The target was the SEA domain of mouse basement membrane-specific heparan sulfate proteoglycan core protein: QMVYFRALVNFTRSIEYSPQLEDASAKEFREVSEAVVEKLEPEYRKIPGDQIVSVVFIKELDGWVFVELDVGSEGNADGSQIQEVLHTVVSSGSIGPYVTSPWGFKFRRLGT

The starting design was a helical minibinder of 84 residues: MLSEEGRERRERAERARRRRNYFYQSLYEIRRAEEARAAGDPRAEERARKLKRQLRFFLPVARVEGFAEELAEVMREAERVLAQ

Predicted starting complex, target first:
Amino acid sequence: QMVYFRALVNFTRSIEYSPQLEDASAKEFREVSEAVVEKLEPEYRKIPGDQIVSVVFIKELDGWVFVELDVGSEGNADGSQIQEVLHTVVSSGSIGPYVTSPWGFKFRRLGT
Amino acid sequence: MLSEEGRERRERAERARRRRNYFYQSLYEIRRAEEARAAGDPRAEERARKLKRQLRFFLPVARVEGFAEELAEVMREAERVLAQ
Repeated sequence: QMVYFRALVNFTRSIEYSPQLEDASAKEFREVSEAVVEKLEPEYRKIPGDQIVSVVFIKELDGWVFVELDVGSEGNADGSQIQEVLHTVVSSGSIGPYVTSPWGFKFRRLGT
Repeated sequence: MLSEEGRERRERAERARRRRNYFYQSLYEIRRAEEARAAGDPRAEERARKLKRQLRFFLPVARVEGFAEELAEVMREAERVLAQ
């Protein structure tokens, strides 16, 4: 009954990369993770069911910082709604204090 | 062809390692929150509940991604902690 989705989101250069961002125990990772979750979870309240967000990994590609996150949903398996909420926020240009871009956005359902 | 398969195996191993470390960090933060609650921090009860909810919600991802064997130790510890 639980369904999981994984997204890759481009945070541009608005996050200064350091190796500590790749370490879930580091303050740098936790600060980004908390800010992202705090801003995204309210957006999902408009979708039926229970949605929870987790930042899984943060990496750097060509000077841009990408955040890999999961969205879990209990009671709603429709990935298109989950994707649309996230993509709309990303395309609006920011998540919390961070500037975002839809370039490089990826979204998939896990375990299909 | 062999280097492509080797790259994919390495990438899968890295994803499994990252998921395992995520669960261990979650368990560490839950322990810290429970210790703070016992020491009288009025916000720690809610923090512990939120952390446990997140762990409970995402623990099955290891099985969904096929990492259950690689993560068996941390998953058993997580199940023990969540049963408290």

The site was a face of the target's β-sheet and its neighbouring loops. On the binder's second helix, Phe57 and Phe58 covered a patch around target Tyr4, Ile52 and Gly72, flanked by salt bridges from binder Arg53 to target Asp50 and from binder Glu65 to target Arg6. The first helix reached target Ala24, Ser54, Phe57 and Asp70. All structures and binding effects described here were inferred by computation, not observed. Each mutant was made from, and compared with, the best design so far, termed the reference.

R43E/F58L/E65Q/E70A on the binder sent predicted binding far below the reference. No reliable pose emerged. Binder Phe58 had lain across the sheet and Glu65 had paired with target Arg6, whereas the other two positions had no stable contacts, so loss of the ring or the charge was the likelier cause.

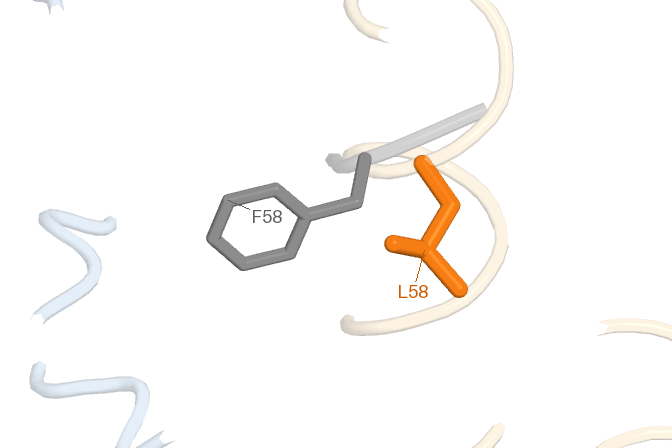
F58L, with the old binder overlaid on the new pose and no target residue near enough to draw; close-ups show old side chains in gray, new ones in orange and target residues in blue. Dashes in these pictures mark polar contacts in a single prediction; the discussion ignores those that don't recur across predictions.

For A13R/F23K/Y24D/P60A, the binding outlook was likely positive. The binder shifted, forming salt bridges from its new Arg13 to target Glu22 and from its Glu14 to target Lys59, while its Arg19 left target Arg6 and Asp70. Binder Asp24 met target Ser25, close to the like charge of Asp23. Binder Lys23 made no stable contact, and Ala60 stayed against target Tyr4. Better charge pairing may have contributed, although no mutation was isolated. This mutant became the reference.

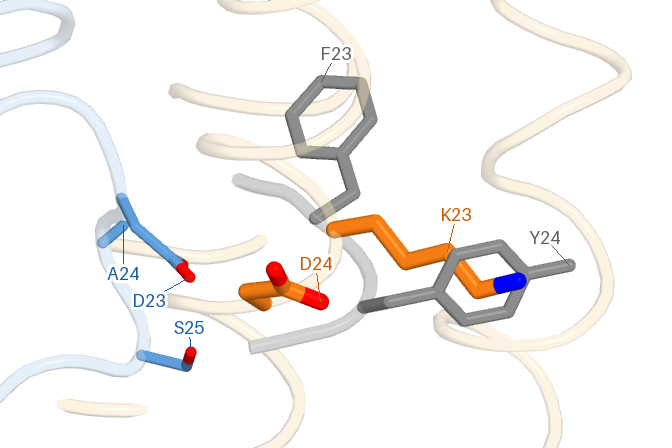
Y24D and F23K, with target Asp23, Ala24 and Ser25.

Consider R10F/R18H/Y22H, which was predicted to worsen binding greatly. Binder His18 offered hydrogen bonds to target Arg6 and Glu68 in place of the salt bridge to Glu68, and binder His22 lost the tyrosine's hydrogen bond to target Asp70. Histidine, shorter and mostly neutral, was probably a poor substitute at one or both positions.

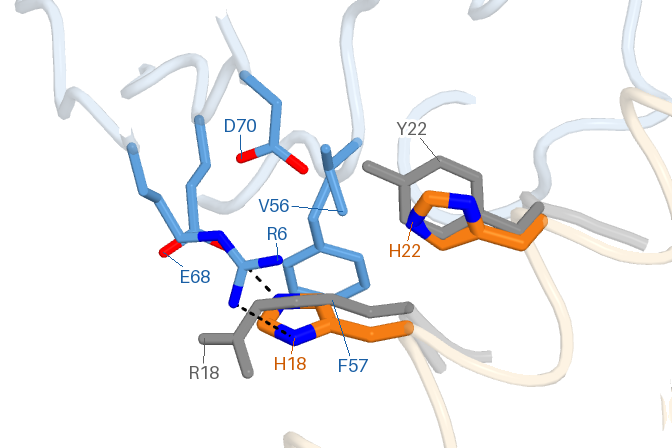
R18H and Y22H, with target Arg6, Val56, Glu68 and Asp70.

As a result of R17Y/R18Y/N21Y/R53V, computed affinity fell sharply. The binder could not be placed with confidence. Its Arg18 and Arg53 had formed salt bridges with target Glu68 and Asp50, and its Asn21 had hydrogen-bonded to the target backbone at Glu22, Ala24 and Val56. Losing any of these could have mattered.

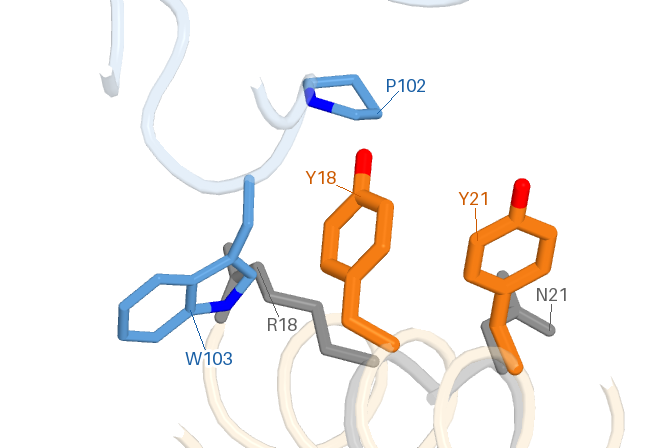
R18Y and N21Y, with target Pro102 and Trp103 and the old binder overlaid on the new pose.

Q54F/F57Y/F58H/V64D on the binder left predicted binding about level, and the reference was retained. Binder Tyr57 kept target Tyr4, Ile52 and Gly72, gave up Asp70 and Val71, and bonded to the backbone of Asp50. Binder His58 added a hydrogen bond to target Ser54. The patch seemed to tolerate more polar rings, though gains and losses may have cancelled.

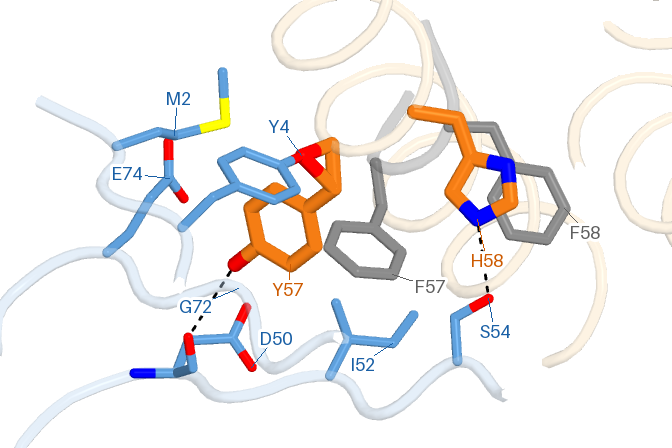
F57Y and F58H, with target Tyr4, Asp50, Ile52 and Ser54.

The binding outlook for R10Q/R17E/F58L/E70A was likely negative. Where binder Arg17 had rested against target Glu22, Glu17 brought a like charge, and binder Leu58 lost the phenylalanine's contact with target Ser54. Repulsion and reduced packing were both plausible causes.

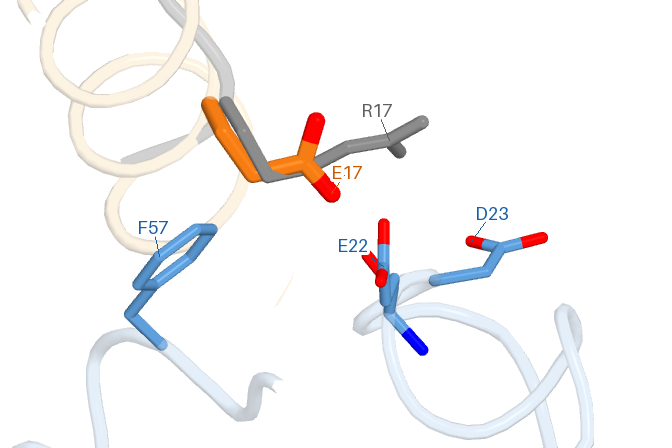
R17E, with target Glu22, Asp23 and Phe57.

Consider next R10F/N21F/D24Y, which greatly weakened modelled binding. Binder Phe21 lay against target Glu22 and Phe57, but its ring could not reproduce the amide's hydrogen bonds to the backbone. Binder Tyr24 removed the like charge near target Asp23, yet only grazed Ala24, apparently too little to compensate.

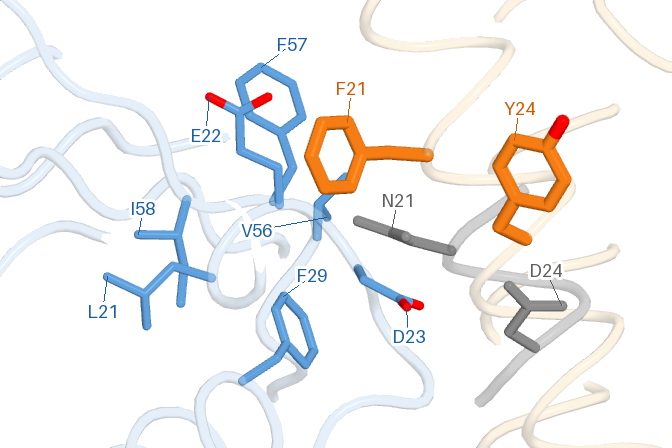
N21F and D24Y, with target Glu22, Asp23, Val56 and Phe57.

With R17K/N21P/D24N/Q25M, predicted affinity decreased steeply. No dependable pose was found. Binder Asn21 and Gln25 had both bonded to the target backbone, which neither replacement side chain was suited to do, and a proline may also have distorted the first helix.

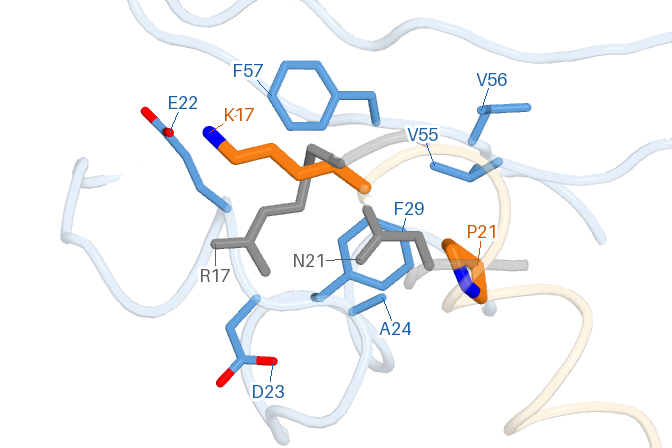
N21P and R17K, with target Glu22, Ala24, Val56 and Phe57.

E14F/R53V/Q54L/V61M on the binder lowered predicted binding. Binder Met61 extended from target Tyr4 to Asp70 and Leu110, but binder Phe14 and Val53 gave up the salt bridges to target Lys59 and Asp50. Added hydrophobic contact seemed not to repay the lost charge pairs.

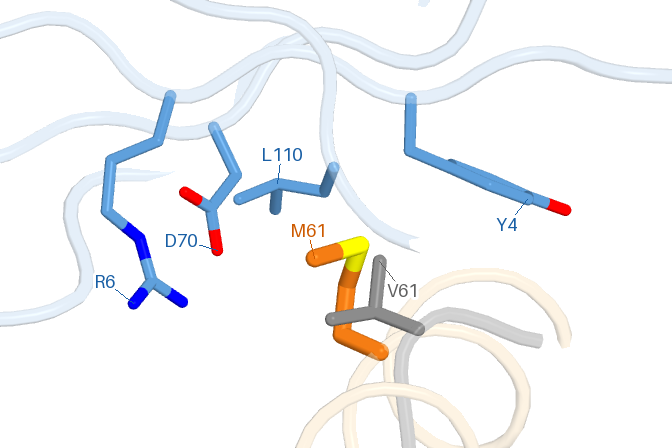
V61M, with target Tyr4, Arg6, Asp70 and Leu110.

For E14D/N21F/Y28W/V64N, the expected effect on binding was negative. Binder Asp14 preserved the bridge to target Lys59, Trp28 remained on target Arg30, and Asn64 gained hydrogen bonds to target Tyr4 and Gly111. Suspicion therefore fell on binder Phe21, which again traded backbone hydrogen bonds for packing, here around target Ala24 and Phe29.

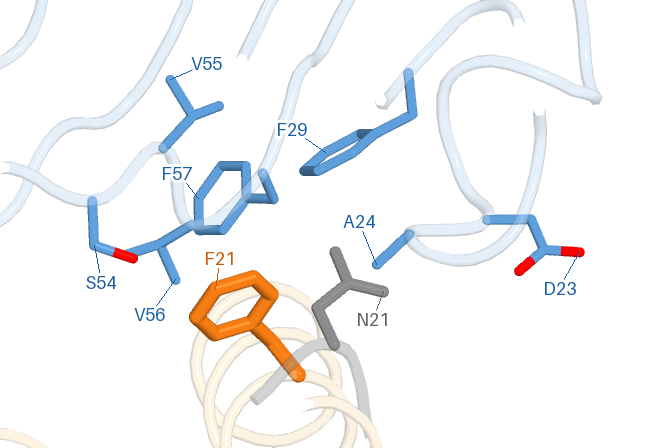
N21F, with target Ala24, Phe29, Val55 and Val56.

Consider R17F/R18Y/Q54L, which made computed binding much worse. Binder Tyr18 packed broadly and hydrogen-bonded to target Glu68, but could not form the salt bridge, while binder Phe17 kept target Phe57 and lost Glu22. As with histidine, a neutral hydrogen bond at binder position 18 appeared insufficient.

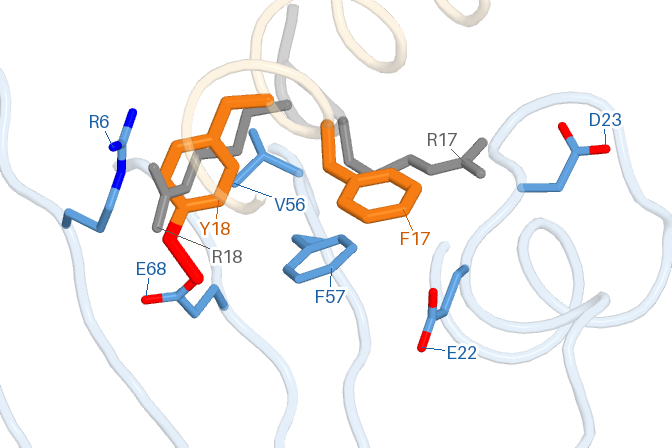
R18Y and R17F, with target Arg6, Glu22, Phe57 and Glu68.

As a result of R10D/N21R/D24H/V61I, predicted affinity decreased. Binder Arg21 bonded to target Ser54 and the Val55 backbone instead of the asparagine's partners, while binder His24 and Ile61 retained the earlier packing. Polarity alone therefore seemed inadequate at position 21, where length probably mattered too.

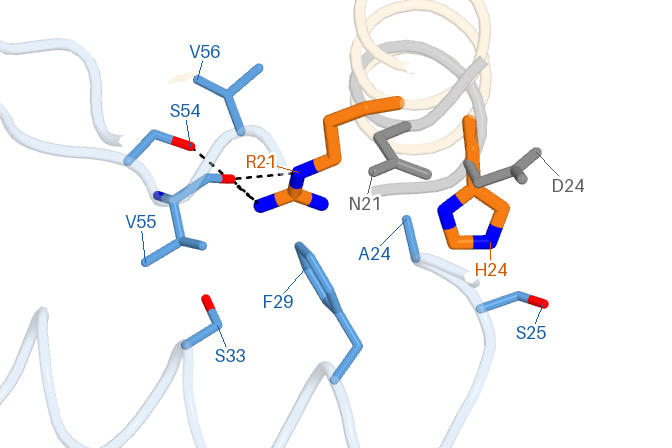
N21R and D24H, with target Ala24, Ser25, Ser54 and Val55.

R17I/Y22Q/Y28Q/R32H on the binder put modelled binding far below the reference. In a shifted pose, binder Gln22 bonded to the backbone of target Val56 rather than to Asp70. Binder Ile17 and Gln28 had no stable partners, and the bridge from Glu14 to target Lys59 disappeared. The two tyrosines may have helped hold the first helix in register.

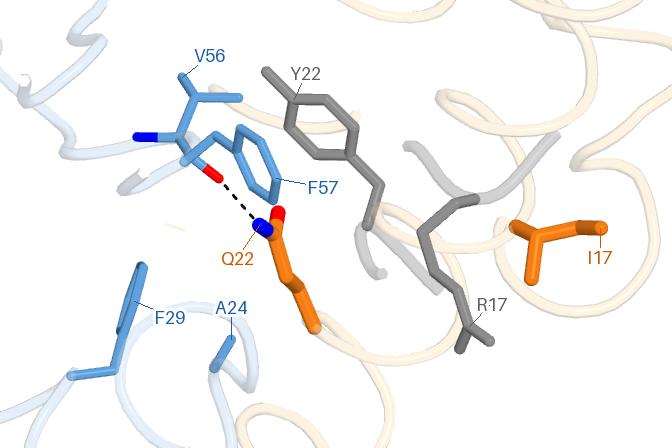
Y22Q and R17I, with target Ala24, Phe29, Val56 and Phe57 and the old binder overlaid on the new pose.

The binding outlook for R18V/N21I/Y22R/Y28D was likely unfavourable. The pose moved again. Binder Val18 lost the bridge to target Glu68, Ile21 offered only packing, Arg22 turned from target Asp70 towards Ala24 and Phe29, and binder Asp28 made no stable contact. With so many interactions altered, no single cause could be assigned.

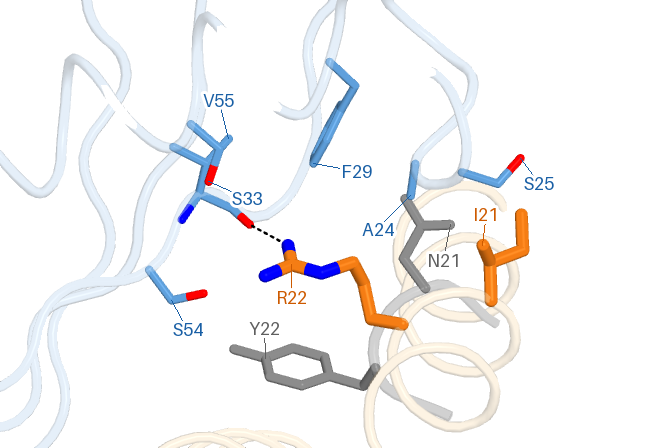
N21I and Y22R, with target Ala24, Ser25, Phe29 and Val55 and the old binder overlaid on the new pose.

Consider R10Y/N21Y/Y22N/R53Y, which was predicted to impair binding severely. The pose was too uncertain to interpret. Binder Asn21, Tyr22 and Arg53 had supplied polar links to the target backbone, Asp70 and Asp50 respectively, so both helices may have lost their anchorage.

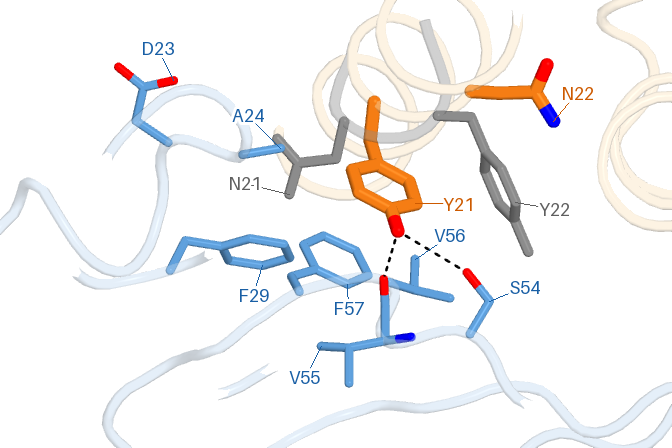
N21Y and Y22N, with target Asp23, Ala24, Phe29 and Val56.

Following Y22H/Y28T/R32N/A60Y, computed affinity dropped greatly. Binder His22 this time kept the hydrogen bond to target Asp70, and Tyr60 added one to the backbone of target Leu110. Binder Thr28 lost target Arg30 and some other first-helix packing disappeared, but the contacts did not readily explain so large a fall.

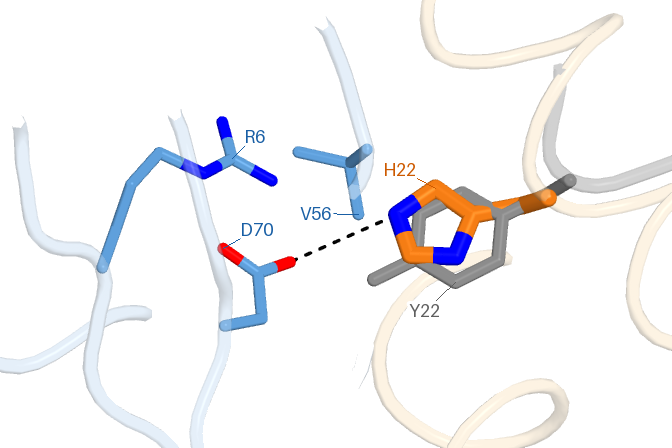
Y22H, with target Arg6, Val56 and Asp70.

R17V/D41G/Q54K on the binder raised predicted binding, and this mutant became the reference. Binder Val17 kept target Phe57, a suitable partner for a small hydrophobic group, while releasing Glu22. Binder Gly41 lay in a loop without stable target contact, and Lys54 only brushed target Ile52. No contact was gained, leaving the improvement unexplained.

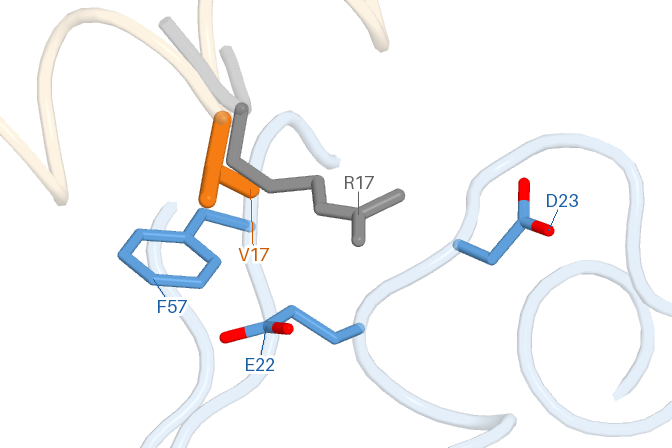
R17V, with target Glu22, Asp23 and Phe57.

For E14L/R20K/Q25F/F57L, the predicted binding outlook was strongly negative. Binder Leu57 retained target Tyr4 and Asp70 but lost Ile52, Ser54 and Gly72, and binder Leu14 forfeited the bridge to target Lys59. These losses apparently outweighed wider packing by binder Phe25 and a new bridge from Lys20 to target Asp23.

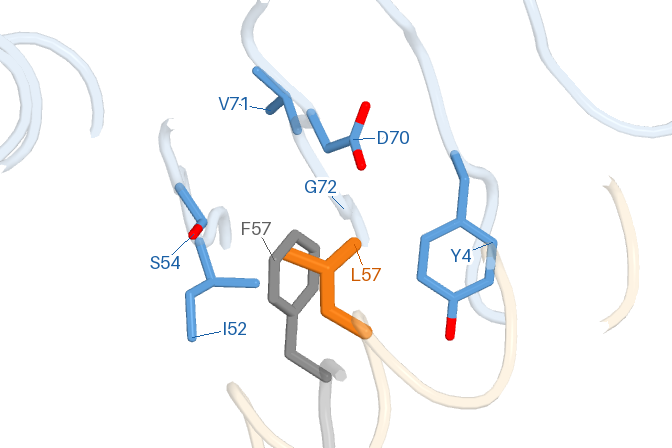
F57L, with target Tyr4, Ile52, Ser54, Asp70 and Gly72.

Consider R10E/Q25I/A33I/E70A, which improved modelled binding and was carried forward. Binder Ile25 stayed against target Ala24 without the glutamine's hydrogen bond to the Val55 backbone, and the other mutated positions had no stable contacts. Elsewhere, binder Tyr28, Lys54 and Phe57 gained packing against target Arg30, Ile52 and Val71 respectively. A subtly better fit was possible, but no single mutation could be credited.

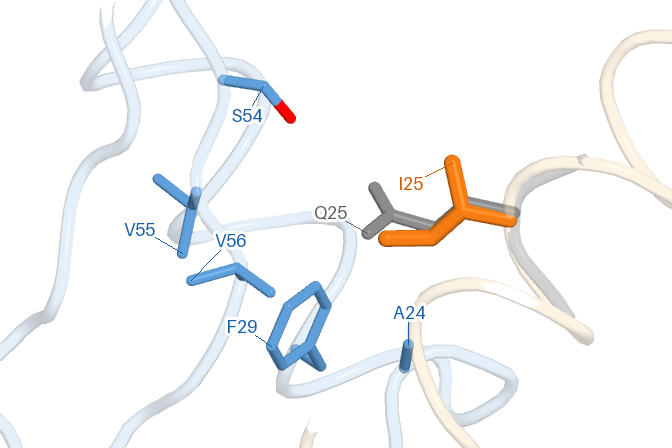
Q25I, with target Ala24, Phe29 and Val55.

This last mutant was the best design overall and was predicted to bind far better than the start, with a confidently modelled interface. It carried R10E/A13R/R17V/F23K/Y24D/Q25I/A33I/D41G/Q54K/P60A/E70A.

Its sequence was: MLSEEGREREERRERAVRRRNYKDISLYEIRRIEEARAAGGPRAEERARKLKRKLRFFLAVARVEGFAEALAEVMREAERVLAQ

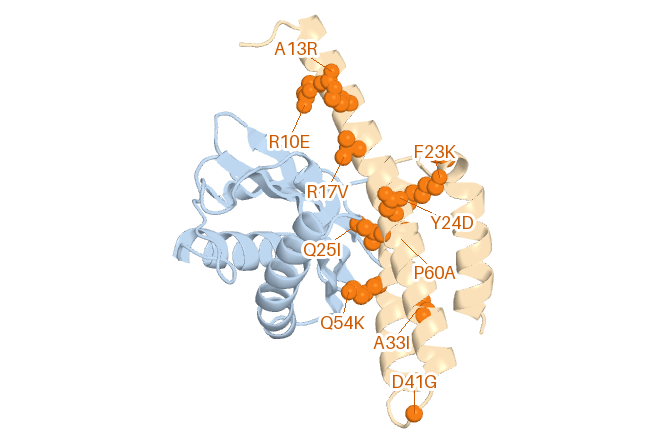
The final complex, with the target in pale blue, the binder in pale orange and side chains that differ from the start as orange spheres.

Because mutations always came in groups, preferences at single positions remained inferences. On the binder's first helix, the predictions favoured precisely placed polar groups: Glu14 opposite target Lys59, Arg18 opposite target Glu68, the short amide of Asn21 against the target backbone, and Tyr22 reaching target Val56 and Asp70. Every mutant that replaced one of these was predicted to bind worse, as was every one that replaced binder Tyr28, beside target Arg30. Compact hydrophobic residues, Val17 and Ile25 of the binder, were accommodated against target Phe57 and Ala24.

On the second helix, the predictions favoured aromatic rings at binder positions 57 and 58, over the patch around target Tyr4, Ile52 and Ser54. Small nonpolar residues at binder positions 60, 61 and 64 surrounded target Tyr4, and binder Arg53 and Glu65 paired with target Asp50 and Arg6. The changes to avoid, by these predictions, were leucine in place of either ring, bulky residues or proline at position 21, an acid at position 17 beside target Glu22, and the exchange of salt bridges for extra hydrophobic contact.